# A Minibinder on the Delta Subunit of ATP Synthase

Our starting design is a 77-residue minibinder that lays two helices against its target, the delta subunit of ATP synthase from Gammaproteobacteria. Every structure and binding outcome here is a computed prediction, and none comes from an assay.

Target sequence: MAELSTLARPYARAFFELQHEAGTLAAGQSAVDAMAAVVSEEQVARLIGHPAVSKEELVALVQGASGDALSDDGLKLLKVLADNKRVALLPAIAEQYGLLKDEAERRIAVDMTAAKPVSDDAQAALVAALSKRLGRDVELSVTIDDALIGGAVLRAGDLVIDGSVAGRVDRITQALTA

Starting binder sequence: DDDDDDDDRKKLVMLIRLFRIFLALVREDRRKRRDRDDDDDDDIRRDKRALKRMFRILARAFKNPAFARFLAALLAQ

Predicted structure:
């Protein structure tokens, strides 16, 4: 449904950014999935558009039926949607949130500390090699540290690789598959 | 404690209102189906399933211990 997806996109992105900054992507997914399941029920869907149903009643219905899965931030999203008469967007919001979360979880931030500047071509080649070996979308950040004697150090979370590019790729692969 | 009692009453009122709104929708749909020569037995079974599902949803949403009694009284009308 193209119209629902278009209207849902800004809500999904805003909620995703809030959860991503807070480190609560999994809780955010649980919240929107629970609300989407409630509003997808045929009986509930008929109430959402009904003129006699107040926004307060609709919020109470969706909040209560979602139960413990609904986070405080999820409730704020629900209230905003109710105010704008857009609660029916929740299934599309949950779908788009999941796609954004999947993309973010495929990304891996790699911090490189190098003794000398690294050319754009060398950075692109390293990103491609790391992405291929890790199965992830690598986001490379480079810091120059004159205190290094030579070469480079790569950090990907708790993993540290020191030395040549080929060695680093192999060690990252071993760490992620252990 | 008084706040908890007020919340329970407010939830019961919302539950009753939402169920009555849904019941009115079911009755309107049945009226429209009779205009189209629908089978009454199938309509009754369909309506009962929809009402049971809405009851389950409302009972979960509002967690009101009196809801089963309310539904029984309402369905007896």
């Amino acid at each position: 449904m193209a119209e629902l997806s278009t209207l849902a996109r800004p809500y999904a992105r805003a909620f995703f950014e809030l959860q991503h900054e807070a480190g609560t992507l999994a809780a955010g997914q649980s919240a929107v999935d629970a609300m989407a399941a409630v509003v997808s029920e045929e009986q509930v869907a008929r109430l959402i558009g009904h003129p006699a149903v107040s926004k307060e009643e609709l919020v109470a219905l969706v909040q209560g039926a979602s139960g413990d899965a609904l986070s405080d931030d999820g409730l704020k999203l629900l209230k905003v949607l109710a105010d704008n008469k857009r609660v029916a967007l929740l299934p599309a919001i949950a779908e788009q949130y999941g796609l954004l979360k999947d993309e973010a979880e495929r990304r891996i931030a790699v911090d490189m500390t190098a003794a000398k500047p690294v050319s754009d071509d060398a950075q692109a080649a390293l990103v491609a090699a790391l992405s291929k070996r890790l199965g992830r979308d690598v986001e490379l950040s480079v810091t120059i540290d004159d205190a290094l004697i030579g070469g480079a150090v790569l950090r990907a979370g708790d993993l540290v690789i020191d030395g040549s590019v080929a060695g680093r790729v192999d060690r990252i692969t071993q760490a992620l598959t252990a | 404690d008084d706040d908890d009692d007020d919340d329970d009453r407010k939830k019961l009122v919302m539950l009753i209102r939402l169920f009555r709104i849904f019941l009115a929708l079911v009755r309107e749909d049945r009226r429209k189906r009779r205009d189209r020569d629908d089978d009454d037995d199938d309509d009754i079974r369909r309506d009962k399933r929809a009402l049971k599902r809405m009851f389950r949803i409302l009972a979960r949403a509002f967690k009101n211990p009196a809801f089963a009694r309310f539904l029984a009284a309402l369905l007896a009308q």

From the binder's first helix, Leu18 and Ile21 cover a nonpolar patch around the target's Leu47 and Val53, while Arg17 and Asp29 form salt bridges with the target's Glu57 and Arg46. From the second helix, Arg53 pairs with the target's Glu41, Met54 and Ile57 add nonpolar packing, and Ala61 rests on the target's Leu61, Gly64 and Ala65.

Each candidate carries one or more substitutions in the binder and is compared with the parent sequence, meaning the best design up to that point.

## The rim and the central patch

Q: In the computational model, does A50H tighten or loosen the complex with the target?

A: Neither; the modelled complex is about as tight as before, and the parent sequence stays. The binder's Ala50, on the second helix, only grazes the target's Gln43, while histidine reaches over to Glu42. Leaning on a polar residue at the rim probably buries too little surface to matter.

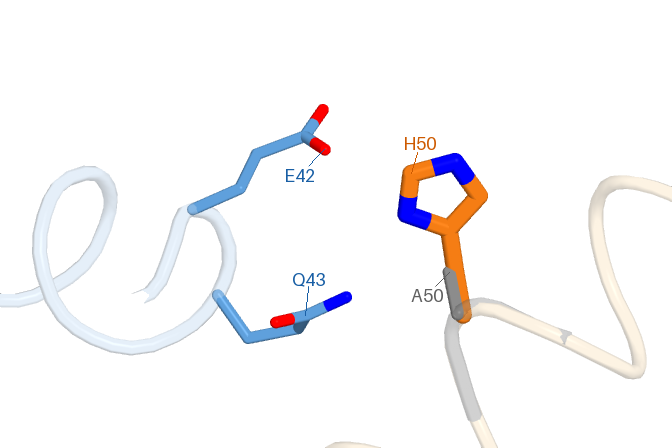
A50H beside the target's Glu42 and Gln43, with the old side chain in gray, the new one in orange and target residues in blue. Each close-up shows one of several predicted models, with close polar atoms joined by dashes; the text follows the consensus of the predictions, so the two can differ.

Q: Does I21Q/R60P do anything to predicted binding at all?

A: Yes, it weakens it greatly, and the candidate is dropped. In the parent sequence, Ile21 nestles among the target's Leu47, His50, Ala52 and Val53, and Arg60 hydrogen bonds to the backbone of the target's Ala65. The candidate cannot be placed reliably on the target. Glutamine brings a polar amide to a largely greasy site, and proline both removes the arginine side chain and tends to break helices, so either could be responsible.

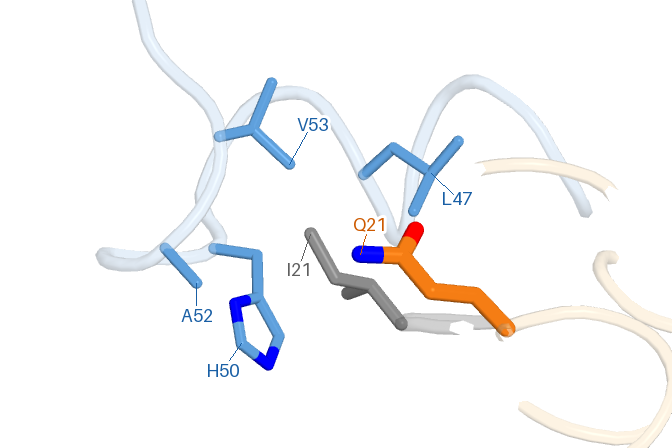
I21Q, laid onto the parent's pose, with the target's Leu47, His50, Ala52 and Val53.

## The end of the second helix and its neighbors

Q: Should we expect the A61E candidate to bind worse than the parent sequence?

A: Yes, far worse in the prediction, so we set it aside. The binder's Ala61 fits its methyl group against the target's Leu61, Gly64 and Ala65, and with glutamate no trustworthy pose emerges. Glycine and alanine let a partner helix come very close, which likely leaves neither room for a longer side chain nor a partner for its charge.

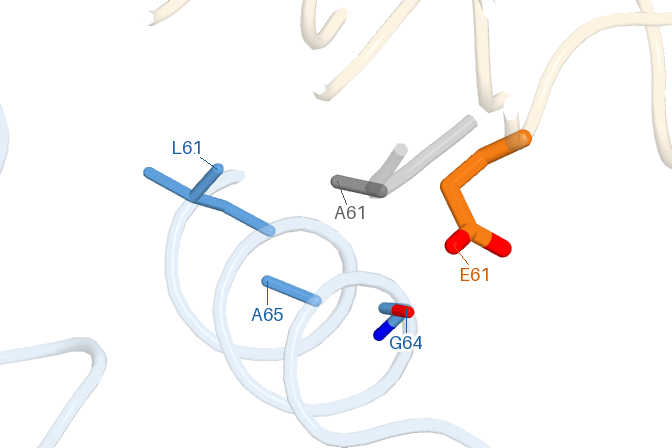
A61E, laid onto the parent's pose, with the target's Leu61, Gly64 and Ala65.

Q: Does F62M tighten or loosen the modelled complex?

A: It loosens it, and the parent sequence stands. The binder's Phe62, in the loop after the second helix, lies on the target's Ala60 and Leu61, whereas methionine finds no lasting contact. The target's Leu61 also loses the binder's Ala61 and meets Leu15 instead. A flexible chain seems a poor replacement for the flat phenyl ring.

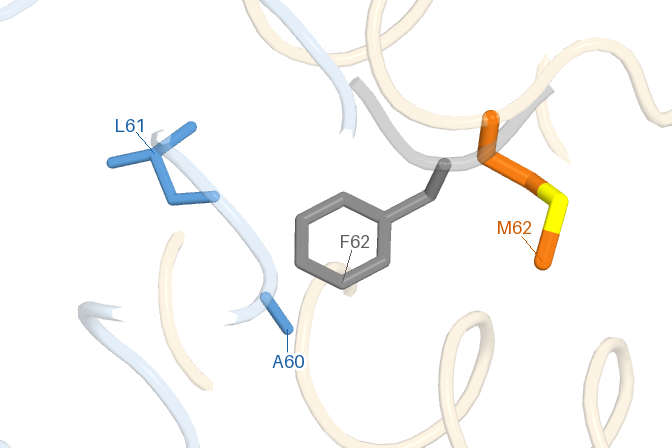
F62M with the target's Ala60 and Leu61.

Q: Does M14K/F62W make any difference to computed binding?

A: Yes, it weakens it sharply, and neither substitution is kept. On the first helix, Met14 touches the target's Glu57, and lysine extends that contact to Glu56 and Ala60, though without a salt bridge. Tryptophan at binder position 62 fails to settle on the target, and the target's Leu61 again trades the binder's Ala61 for Leu15. This echo of F62M suggests that losing phenylalanine is part of the cost, but the lysine's share is unknown.

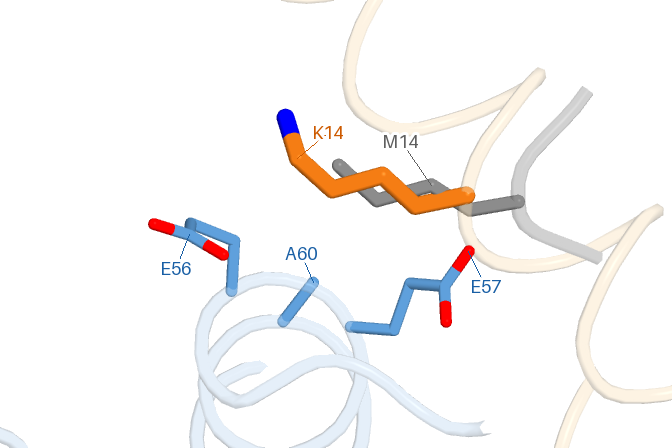
M14K with the target's Glu56, Glu57 and Ala60.

Q: Is the L15F candidate predicted to bind worse than the parent sequence?

A: No, it should bind better, and it becomes the new parent sequence. Neither leucine nor phenylalanine at this position on the first helix keeps a steady hold on the target, so the contacts do not explain the gain. The larger ring might improve packing within the binder, but that is conjecture.

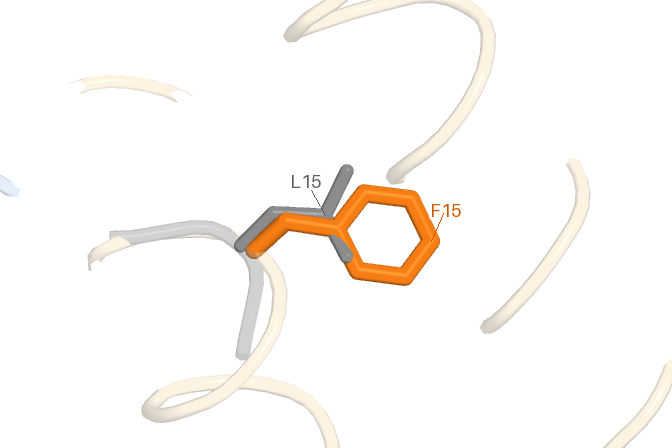
L15F, with no target residue near enough to be drawn.

Q: In the model, does R60Y/A61F make the complex tighter or looser?

A: Much looser, so we stay with the L15F parent. There, the binder's Arg60 hydrogen bonds to the backbone of the target's Ala65, and Ala61 sits snugly on the target's Leu61, Gly64 and Ala65. With aromatic rings at both positions, the binding pose becomes uncertain. Crowding at position 61 would agree with A61E, although the tyrosine may also contribute.

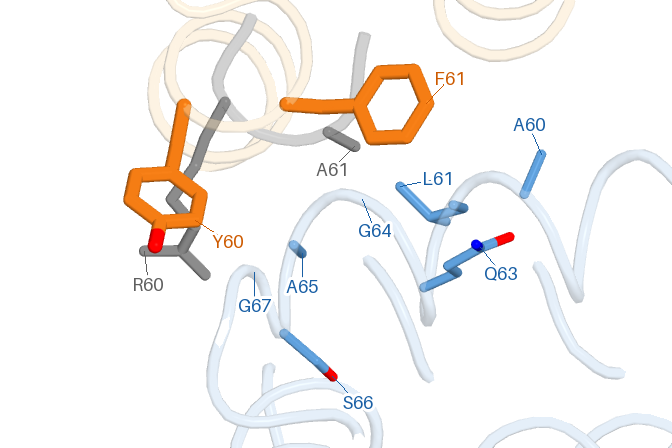
A61F and R60Y with the target's Ala60, Leu61 and the stretch from Gln63 to Gly67.

## Around the target's Gln43 and Leu47

Q: Does L25M/A50S have any effect on predicted binding?

A: Yes, it strengthens it, and both substitutions join L15F in the parent sequence. On the first helix, Leu25 lies against the target's Arg46 and His50, and methionine keeps those neighbors while also reaching Leu47. On the second, Ser50 donates or accepts a hydrogen bond with the target's Gln43, which alanine merely brushed. Extra nonpolar packing and a hydroxyl paired with an amide are both plausible gains, and we cannot divide the credit.

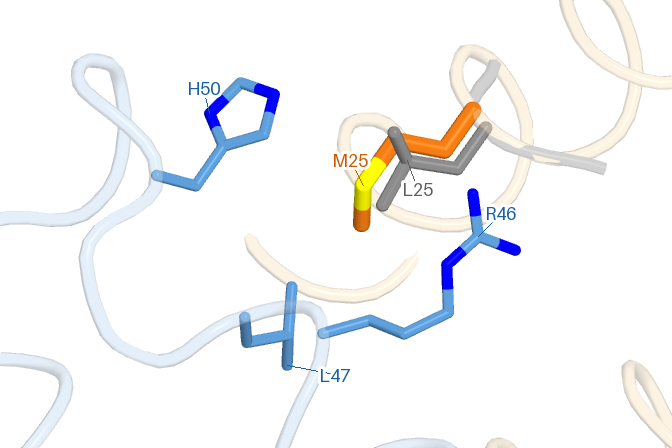
L25M with the target's Arg46, Leu47 and His50.

Q: As we decide what to keep, should the L18F candidate be expected to bind worse than its parent?

A: Yes, it is predicted to bind worse, and leucine stays. In this parent, the binder's Leu18 contacts the target's Val53, Glu57 and Leu61. Phenylalanine adds Leu47, but one helical turn along, the binder's Phe22 loses touch with the target's Arg46. The rigid ring may disturb the surrounding fit, a reminder that touching more residues need not mean packing better.

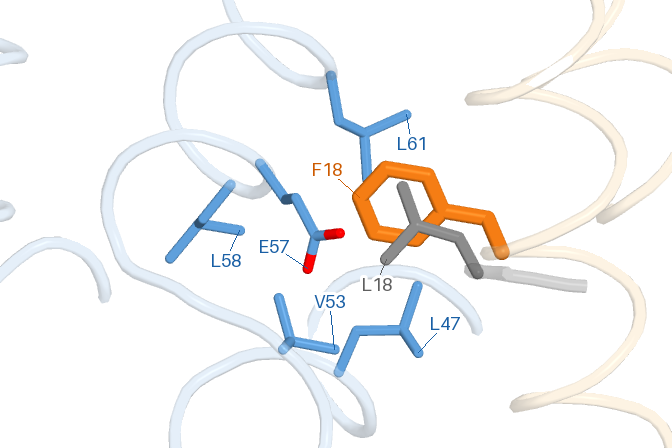
L18F with the target's Leu47, Val53, Glu57, Leu58 and Leu61.

Q: Is the computed complex tightened or loosened by F22Y/K63R?

A: Neither; it is essentially unchanged, and the parent sequence is retained. Tyrosine at binder position 22 rests on the target's Gln43 and Arg46 just as phenylalanine does, and its hydroxyl gains no hydrogen bond to the target. Loop position 63 makes no persistent target contact as either lysine or arginine.

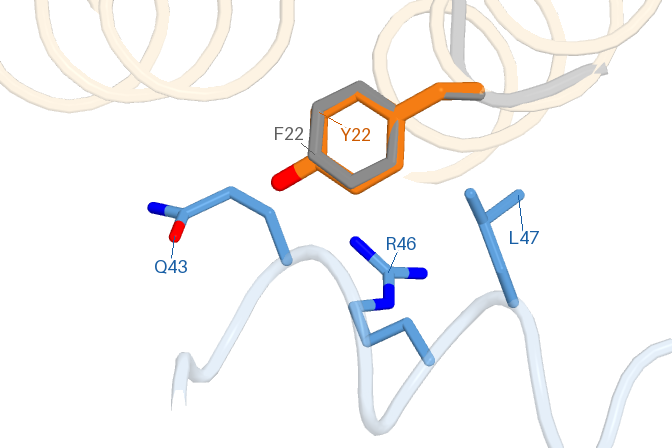
F22Y with the target's Gln43, Arg46 and Leu47.

Q: Does M54L/R60K do anything to binding in the model?

A: Not really; it is predicted to be about neutral and is not carried forward. Leucine at binder position 54 covers the target's Gln43 and Leu47 as methionine does, and the binder's Phe22 now touches Leu47 too. Lysine at position 60 preserves arginine's packing and backbone hydrogen bond at the target's Ala65. Each replacement appears to do its predecessor's job.

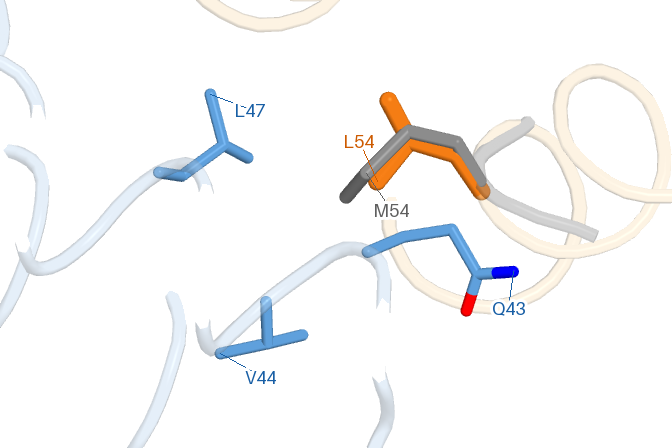
M54L, in the candidate that also carries R60K, with the target's Gln43, Val44 and Leu47.

Q: Should M54L on its own bind worse than the parent sequence?

A: No, predicted binding is about the same, so Met54 remains. Leucine again meets the target's Gln43 and Leu47, and the added contact between the binder's Phe22 and that Leu47 returns without clear benefit. This site seems to accept either medium-sized nonpolar side chain.

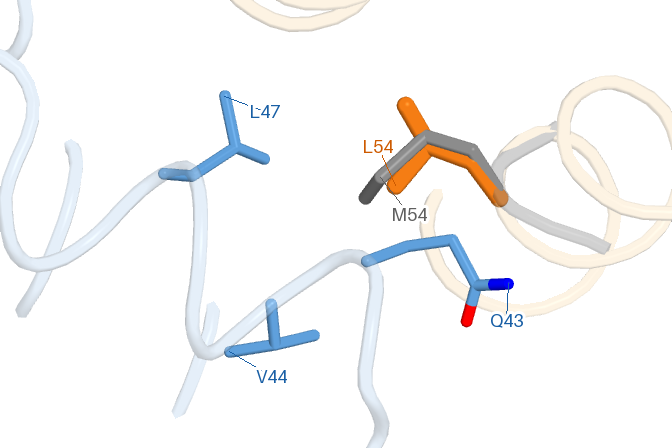
M54L alone, with the target's Gln43, Val44 and Leu47.

## From the target's Val44 across to Ala65

Q: Does L18M/I57L draw the modelled complex tighter or loosen it?

A: It loosens it severely, and the candidate is discarded. Methionine at binder position 18 keeps the target's Glu57 and Leu61 but lets go of Val53. Leucine in place of Ile57 keeps the target's Val44 but exchanges Glu41 for Leu61. Elsewhere, the binder loses its Arg53 salt bridge to Glu41, its Ser50 hydrogen bond to Gln43 and its Phe22 contact with Arg46. Both replacements are still hydrophobic, so altered shape probably shifts the helices, though we cannot say which substitution matters more.

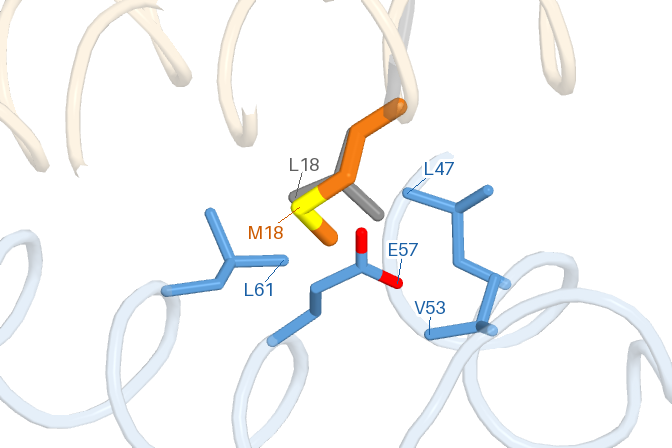
L18M with the target's Leu47, Val53, Glu57 and Leu61.

Q: Does I57T/A61S change predicted binding at all?

A: Yes, it weakens it greatly, and the parent sequence holds. The binder's Ile57 lies on the target's Glu41 and Val44, while threonine leaves both for Ala65. Serine at position 61 gives up alanine's seat on the target's Leu61 and Ala65 and only skims Gly64. The binder's Phe22 also slips off Arg46, Ser50 loses its hydrogen bond, and Arg53 no longer rests on Gln43. Hydroxyls likely suit these mostly nonpolar sites poorly, but their separate effects are unknown.

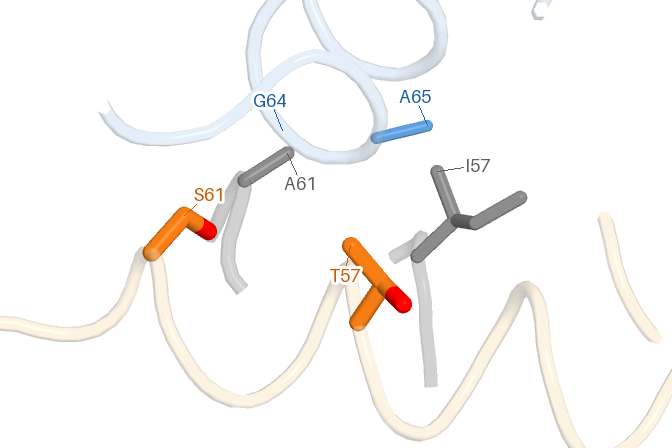
I57T and A61S with the target's Gly64 and Ala65, the old binder laid onto the new pose.

Q: Would we expect R60K alone to bind worse than the parent sequence?

A: No, the prediction is about the same, and Arg60 stays. Like arginine, lysine lies along the target's Ala65 and hydrogen bonds to its backbone. A long chain ending in a hydrogen-bond donor appears to be enough here.

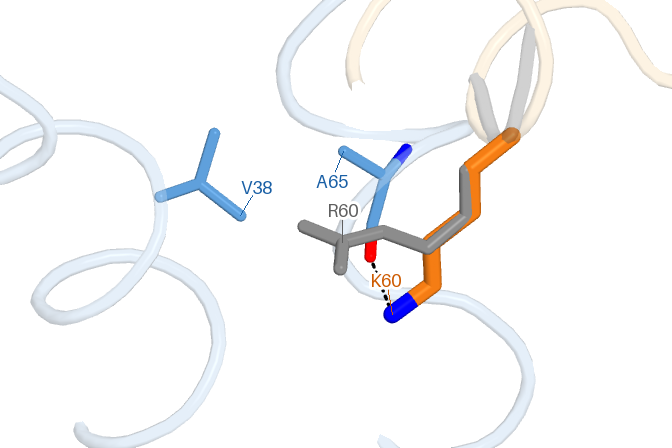
R60K with the target's Val38 and Ala65.

## The interface as a whole

The best design overall is L15F/L25M/A50S. It is predicted to bind better than the starting design, and its interface is modelled with confidence.

Final binder sequence: DDDDDDDDRKKLVMFIRLFRIFLAMVREDRRKRRDRDDDDDDDIRRDKRSLKRMFRILARAFKNPAFARFLAALLAQ

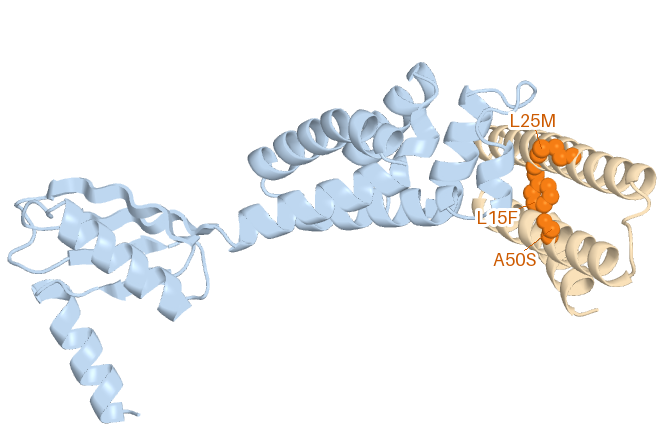
The whole final complex, with the target in pale blue, the binder in pale orange and the side chains that differ from the start as orange spheres.

What, then, does this target want? The predictions favor well-fitted nonpolar side chains over its Val44, Leu47, Val53 and Leu61. In the binder, that means leucine at 18, methionine or leucine at 54, and phenylalanine at 62. Isoleucine at 21 and 57 also looks worth keeping, though each was changed only alongside another position. Position 61 favors alanine, small enough to sit against the target's Gly64.

Around this core, the models favor Met25 together with Ser50, accept phenylalanine or tyrosine at 22, and allow arginine or lysine at 60 to reach the target's backbone. Phe15 helps without steady target contact. The salt bridges from the binder's Arg17, Asp29 and Arg53 are all present in the final model, but these residues were never substituted.

The predictions argue against charge or bulk at binder position 61, against polar groups in the nonpolar core, and against assuming that one hydrophobic residue can stand in for another at 18, 57 or 62.